The binder covers a mixed surface of Bgt-51729, a protein from the powdery mildew fungus Blumeria graminis: a greasy helical stretch near the N-terminus, a few strands, and loops bearing aromatic and charged side chains. The binder is a helical miniprotein of 71 residues.

Target sequence: MKFLGAASTGAITSLLLLVPAALGTQVYTCYRSQPLSKALIDDLARYATADQVYENDPGYGDRQVHKTHRFSKNKDATGSVDYLIQIVGPQNTIMVFEYSSHSWLECPLS

Starting binder: DPDEEKRRKLVRILISRIYPIAKENPTPRTVRILIKIVEEFMKEVPLSKSERRNLSRLADALRDTLKELSQ

In silico complex, binder last:
Amino acid sequence: MKFLGAASTGAITSLLLLVPAALGTQVYTCYRSQPLSKALIDDLARYATADQVYENDPGYGDRQVHKTHRFSKNKDATGSVDYLIQIVGPQNTIMVFEYSSHSWLECPLS
Amino acid sequence: DPDEEKRRKLVRILISRIYPIAKENPTPRTVRILIKIVEEFMKEVPLSKSERRNLSRLADALRDTLKELSQ
């Protein structure tokens, strides 16, 4: 399958059109680790507090982050995965991030 | 702004499609294609500073995955 346009818009549209039919229970899909259930994240978000936003945090200097919660889960016997929950914007939207490759990568809800 | 909201949704959709492809039986060719898609998206879409940083970090993570596959 070729992308359809002269511009990358065709490639983006083609990627979106290949979306499989969704879904059942919503999960946060992370880059390396297993999906996180929405119920788990909703529970953990209750622990979020108005803590410092560090320079390497998502949204630093750009987005208003009201509260954060940081937690870890075991990956295997050799290590753990660090996560960050942010409560952002006027509607208190929950955003979830996995720490991978020296930075926070978003885990979108899907 | 409605255009900003559509952009945020498009970014989240892009990421949510890239992650399964990068995780499930990735090959060097597949990962190079994903990197190209992210880079082209960043060229064509007017992103906020935060969104551009996040997608740049995703491209870097894909490069790390490519490096791992080459070992």
């Amino acid at each position: 399958m070729k992308f359809l346009g002269a511009a990358s818009t065709g490639a983006i549209t083609s990627l979106l059109l290949l979306v499989p039919a969704a879904l059942g229970t919503q999960v946060y899909t992370c880059y390396r680790s297993q999906p996180l259930s929405k119920a788990l994240i909703d529970d953990l978000a209750r622990y979020a507090t108005a803590d410092q936003v560090y320079e390497n945090d998502p949204g630093y200097g750009d987005r208003q982050v009201h509260k954060t919660h940081r937690f870890s889960k075991n990956k295997d016997a050799t290590g753990s995965v660090d996560y960050l929950i942010q409560i952002v914007g006027p509607q208190n939207t929950i955003m979830v991030f996995e720490y991978s490759s020296h930075s926070w990568l978003e885990c979108p809800l899907s | 702004d409605p255009d900003e909201e559509k952009r945020r949704k498009l970014v989240r959709i892009l990421i949510s499609r890239i992650y399964p492809i990068a995780k499930e039986n990735p090959t060097p060719r597949t990962v190079r294609i994903l990197i190209k898609i992210v880079e082209e998206f960043m060229k064509e879409v007017p992103l906020s500073k935060s969104e551009r940083r996040n997608l740049s970090r995703l491209a870097d993570a894909l490069r790390d995955t490519l490096k791992e596959l080459s070992q």

All structures here are computed, and every effect on binding is a model's judgment of the interface, with nothing measured. Each design makes one swap in the binder and is compared with the reference, the best design so far, which at first is the starting binder.

What does F41→M do in helix 2, where the binder's ring rests against target I12? It is expected to hurt badly. Methionine finds no steady partner, the binder shifts, and its K23 loses contact with target Y31. A flexible chain probably cannot replace the broad face that the ring offers the target helix.

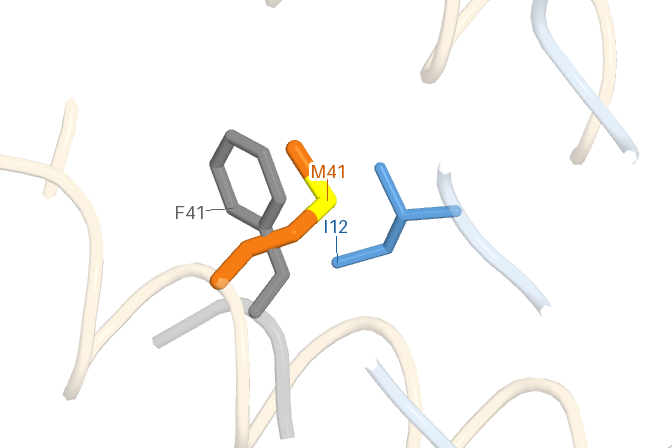
F41→M beside target I12, with the old side chain gray, the new one orange and target residues blue. The close-ups each come from a single predicted structure, whose polar contacts are dashed; the discussion ignores those that don't recur across predictions.

How does K23→L fare in helix 1, where lysine hydrogen-bonds to the backbone of target C30 and S33 and lies against Y31? The design is far less likely to bind, by the model, which cannot place it with confidence. Leucine is shorter and has no amino group, so losing those hydrogen bonds is the likely cause.

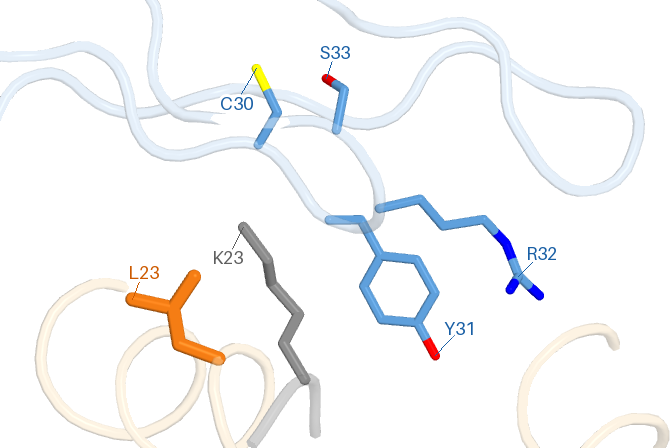
K23→L, overlaid on the reference pose, with target C30, Y31, R32 and S33.

Binder I15, also in helix 1, sits against target P108. What follows from I15→D? The predicted effect is strongly negative, and no reliable pose emerges. A proline ring offers a nonpolar surface, which presumably cannot repay the cost of stripping water from a carboxylate.

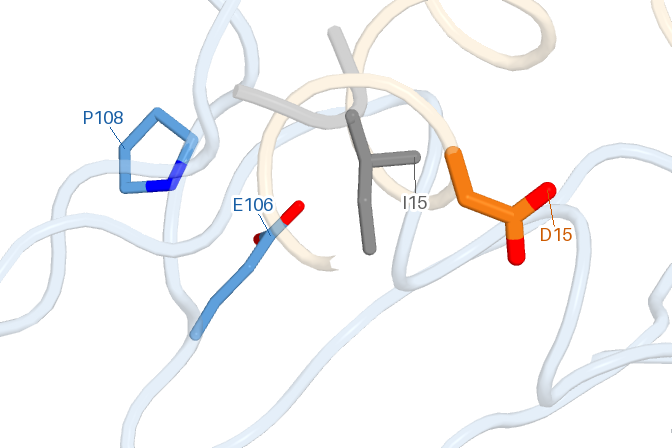
I15→D near target E106 and P108.

In helix 3, binder L58 leans on target Y31. What about L58→M? This design is predicted to bind worse. The pose moves, and methionine only grazes target L105, although binder P20 now meets target T29. Leucine's branched shape seems to fit the tyrosine better.

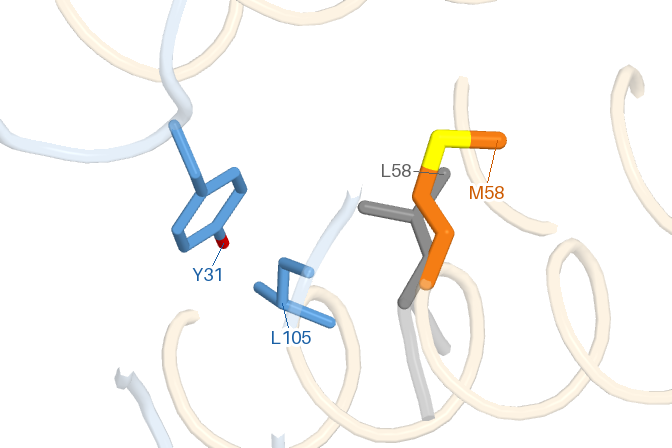
L58→M with target Y31 and L105.

What happens with Y19→F, given that this helix 1 tyrosine lies across target T29, C30 and Y31 and hydrogen-bonds to the backbone of E106? The swap is predicted to destabilize the complex severely, leaving the binder's placement uncertain. Only the hydroxyl is removed, which suggests that its hydrogen bond anchors the ring.

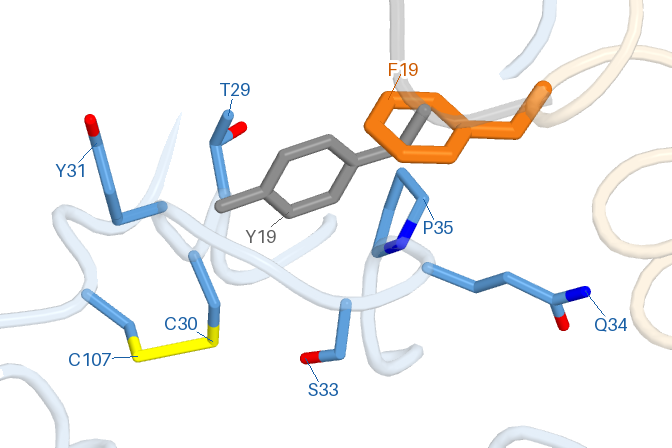
Y19→F with target residues including T29, C30 and Y31.

Binder A61 in helix 3 touches target Y31 and hydrogen-bonds to it through its own backbone. How does A61→Q compare? It is expected to hurt a great deal. Glutamine contacts target Y31 and L105 and hydrogen-bonds to S100 and S101, while binder L14 and A22 pick up target L15 and Y31, respectively. These gains do not explain the result, but the backbone bond is gone, and a small residue may be needed for that close approach.

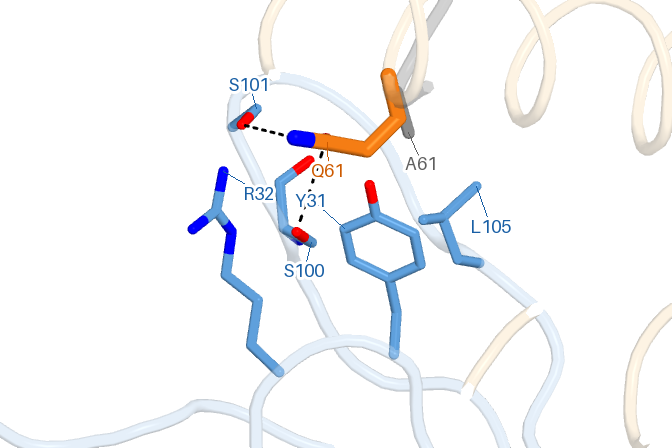
A61→Q among target Y31, R32, S100, S101 and L105.

What does I15→T make of the binder's contact with target P108? The design is predicted to bind much worse and has no dependable pose. Threonine is branched like isoleucine and uncharged, so aspartate's charge was probably not the whole problem. Both swaps shrink the side chain and make it polar.

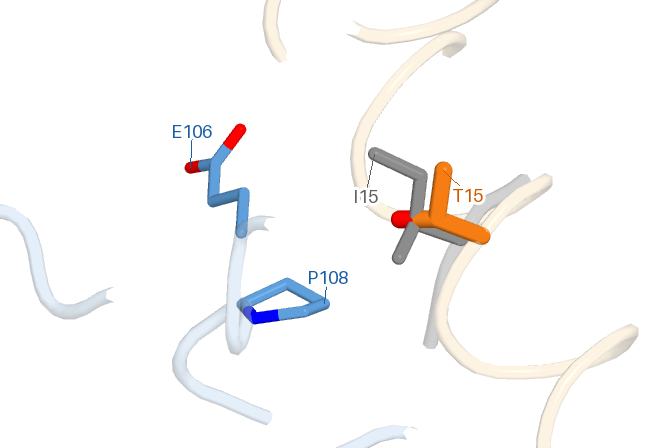
I15→T near target E106 and P108.

Binder S16 in helix 1 just brushes target P108. What comes of S16→M? Predicted binding is about unchanged, and the reference keeps serine. Methionine reaches target T29, P108 and S110, and binder A22 meets target Y31. There is apparently room here, but filling it brings no clear reward.

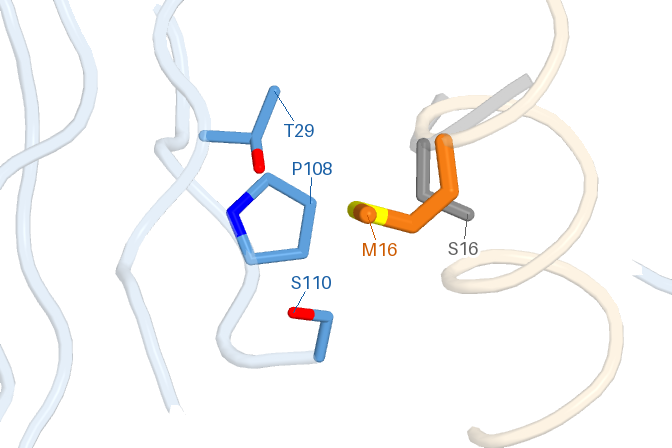
S16→M with target T29, P108 and S110.

In helix 3, binder S50 touches target D62, hydrogen-bonds to it through the backbone, and also bonds to R63. What is the effect of S50→R? It is expected to help, and this design becomes the reference. Arginine forms a salt bridge with target D62, hydrogen-bonds to Q86 and lies along P58, V88 and M95. Elsewhere, binder N54 bonds to target E106 and binder A61 reaches target L105. A long chain with a positive tip plausibly suits this mix of nonpolar and acidic neighbors.

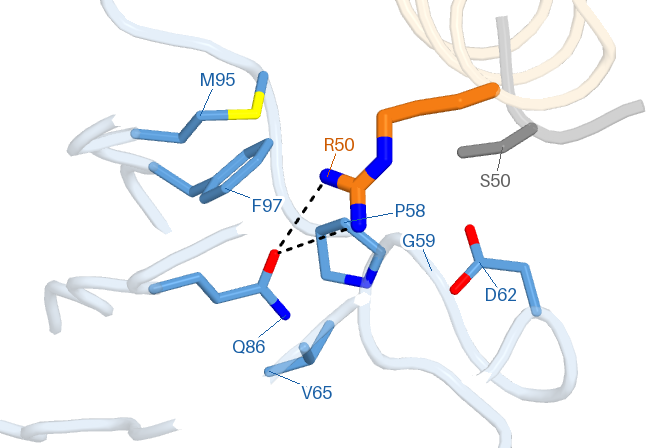
S50→R with target residues including P58, D62, Q86 and M95.

Binder K36 in helix 2 has no steady partner on the target. How does K36→F turn out? The predicted effect is sharply negative, even though the ring gains a contact with target S8. The contacts leave this loss unexplained.

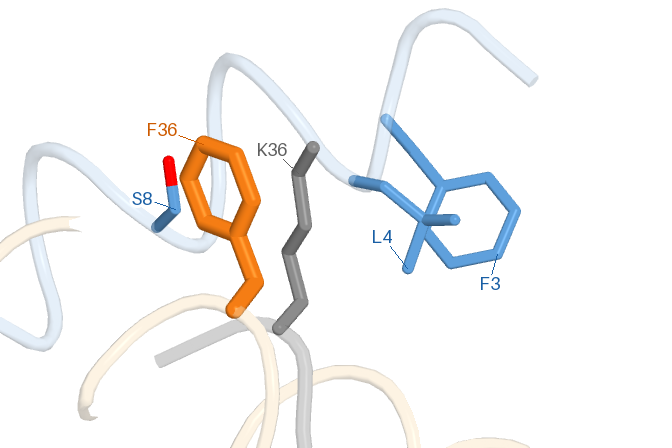
K36→F beside target F3, L4 and S8.

What does L62→F do in helix 3, where leucine presses against target Y31? The design is much less likely to bind, by the model, and its position on the target is unresolved. The rigid ring may be too bulky for the space beside the tyrosine.

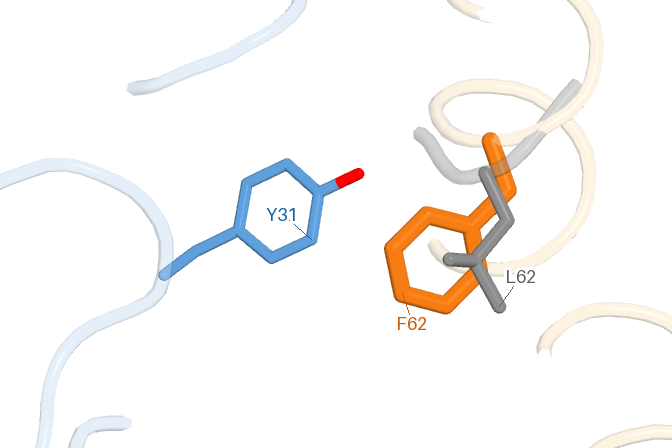
L62→F, overlaid on the reference pose, with target Y31.

In the current reference, binder R17 of helix 1 only skims target V19. What about R17→L? The predicted effect is roughly neutral, and arginine stays. The pose shifts and leucine makes no lasting contact, so this position seems to contribute little, despite the greasy target helix nearby.

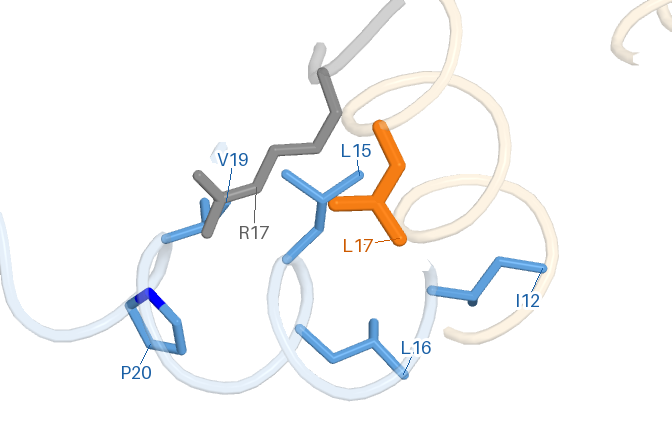
R17→L with target residues including L15, L16 and V19.

How does R50→H fare, replacing the binder arginine that pairs with target D62 and contacts Q86, P58, V88 and M95? It is predicted to destabilize the complex greatly. Histidine touches target P58, G59 and R63, hydrogen-bonding to the last, but the salt bridge and the other contacts vanish, and binder A61 leaves target L105. Like serine, it probably lacks the necessary reach and charge.

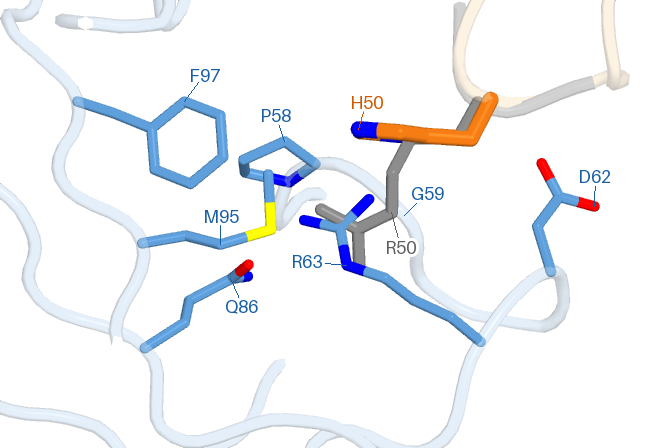
R50→H with target residues including P58, G59, D62 and R63.

What does Y19→F do now that the binder carries R50, with the tyrosine still on target T29, C30 and Y31 and bonded to the E106 backbone? It is again predicted to bind far worse, without a trustworthy pose. The gain in helix 3 apparently cannot cover for the missing hydroxyl.

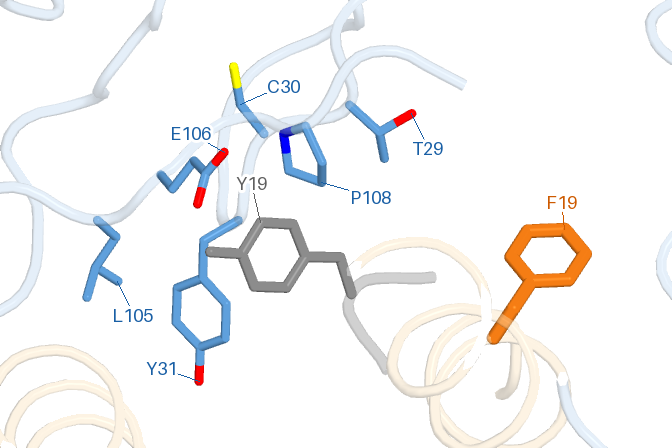
Y19→F, overlaid on the reference pose, with target residues including T29, C30, Y31 and E106.

Binder P20 in helix 1 makes no consistent contact with the target. What follows from P20→R? The swap is predicted to stabilize the complex, and it joins R50 in the reference. Arginine hydrogen-bonds to target T29 and S110, although binder R12 loses its salt bridge to target E106 and binder K23 no longer rests on target Y31. The new bonds likely outweigh these losses, and removing a proline may also steady the helix.

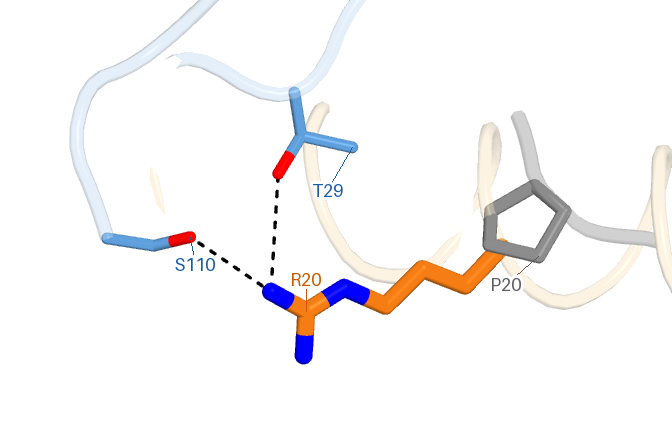
P20→R with target T29 and S110.

What is the effect of L62→Y on the binder leucine that sits against target Y31? It is expected to hurt severely, and the model settles on no clear pose. Phenylalanine fared similarly, which points to aromatic bulk as the likely trouble, with or without a hydroxyl.

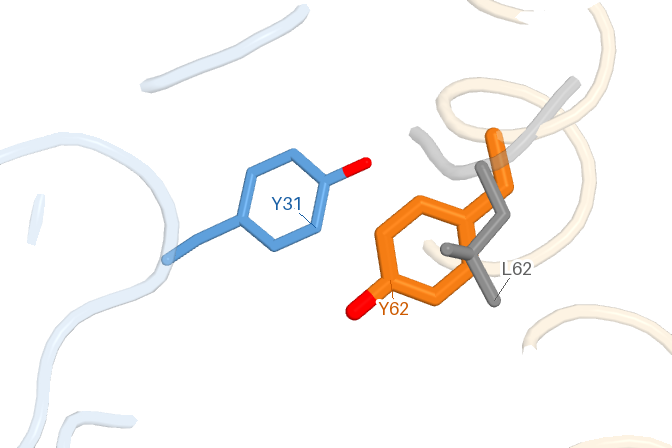
L62→Y, overlaid on the reference pose, with target Y31.

The best design overall carries S50→R and P20→R. It is predicted to bind far better than the starting binder, with a confidently modelled interface.

Final binder: DPDEEKRRKLVRILISRIYRIAKENPTPRTVRILIKIVEEFMKEVPLSKRERRNLSRLADALRDTLKELSQ

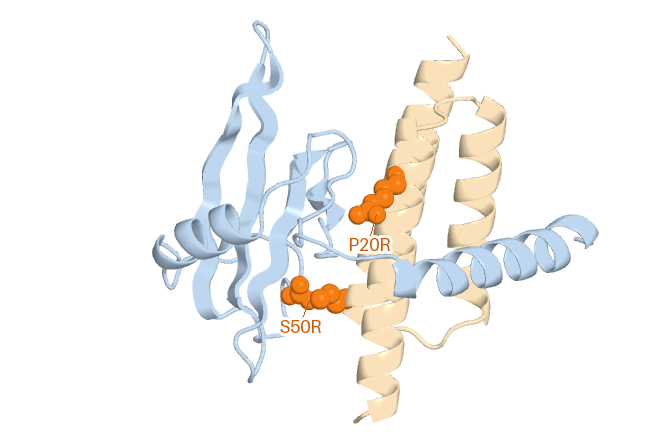
The whole final complex, with the target pale blue, the binder pale orange and the side chains that differ from the start as orange spheres.

The predictions favor a binder that fits closely around target Y31, with leucines at 58 and 62 and a small alanine at 61. On helix 1, they favor tyrosine at 19 and lysine at 23 for hydrogen bonds to the target backbone, and a nonpolar isoleucine at 15 against target P108. Phenylalanine is preferred at 41, against target I12. Arginine is favored at 50, where it reaches target D62 and Q86, and at 20, where it reaches target T29 and S110.

Binder positions 16 and 17 appear tolerant, though each sees only one swap. The model disfavors small polar residues at 15, removing the polar tips at 19 and 23, methionine at 41 or 58, histidine at 50, glutamine at 61, phenylalanine at 36 and aromatic rings at 62. Extra contacts alone do not ensure better predicted binding: both gains come from long, charged side chains that find polar partners.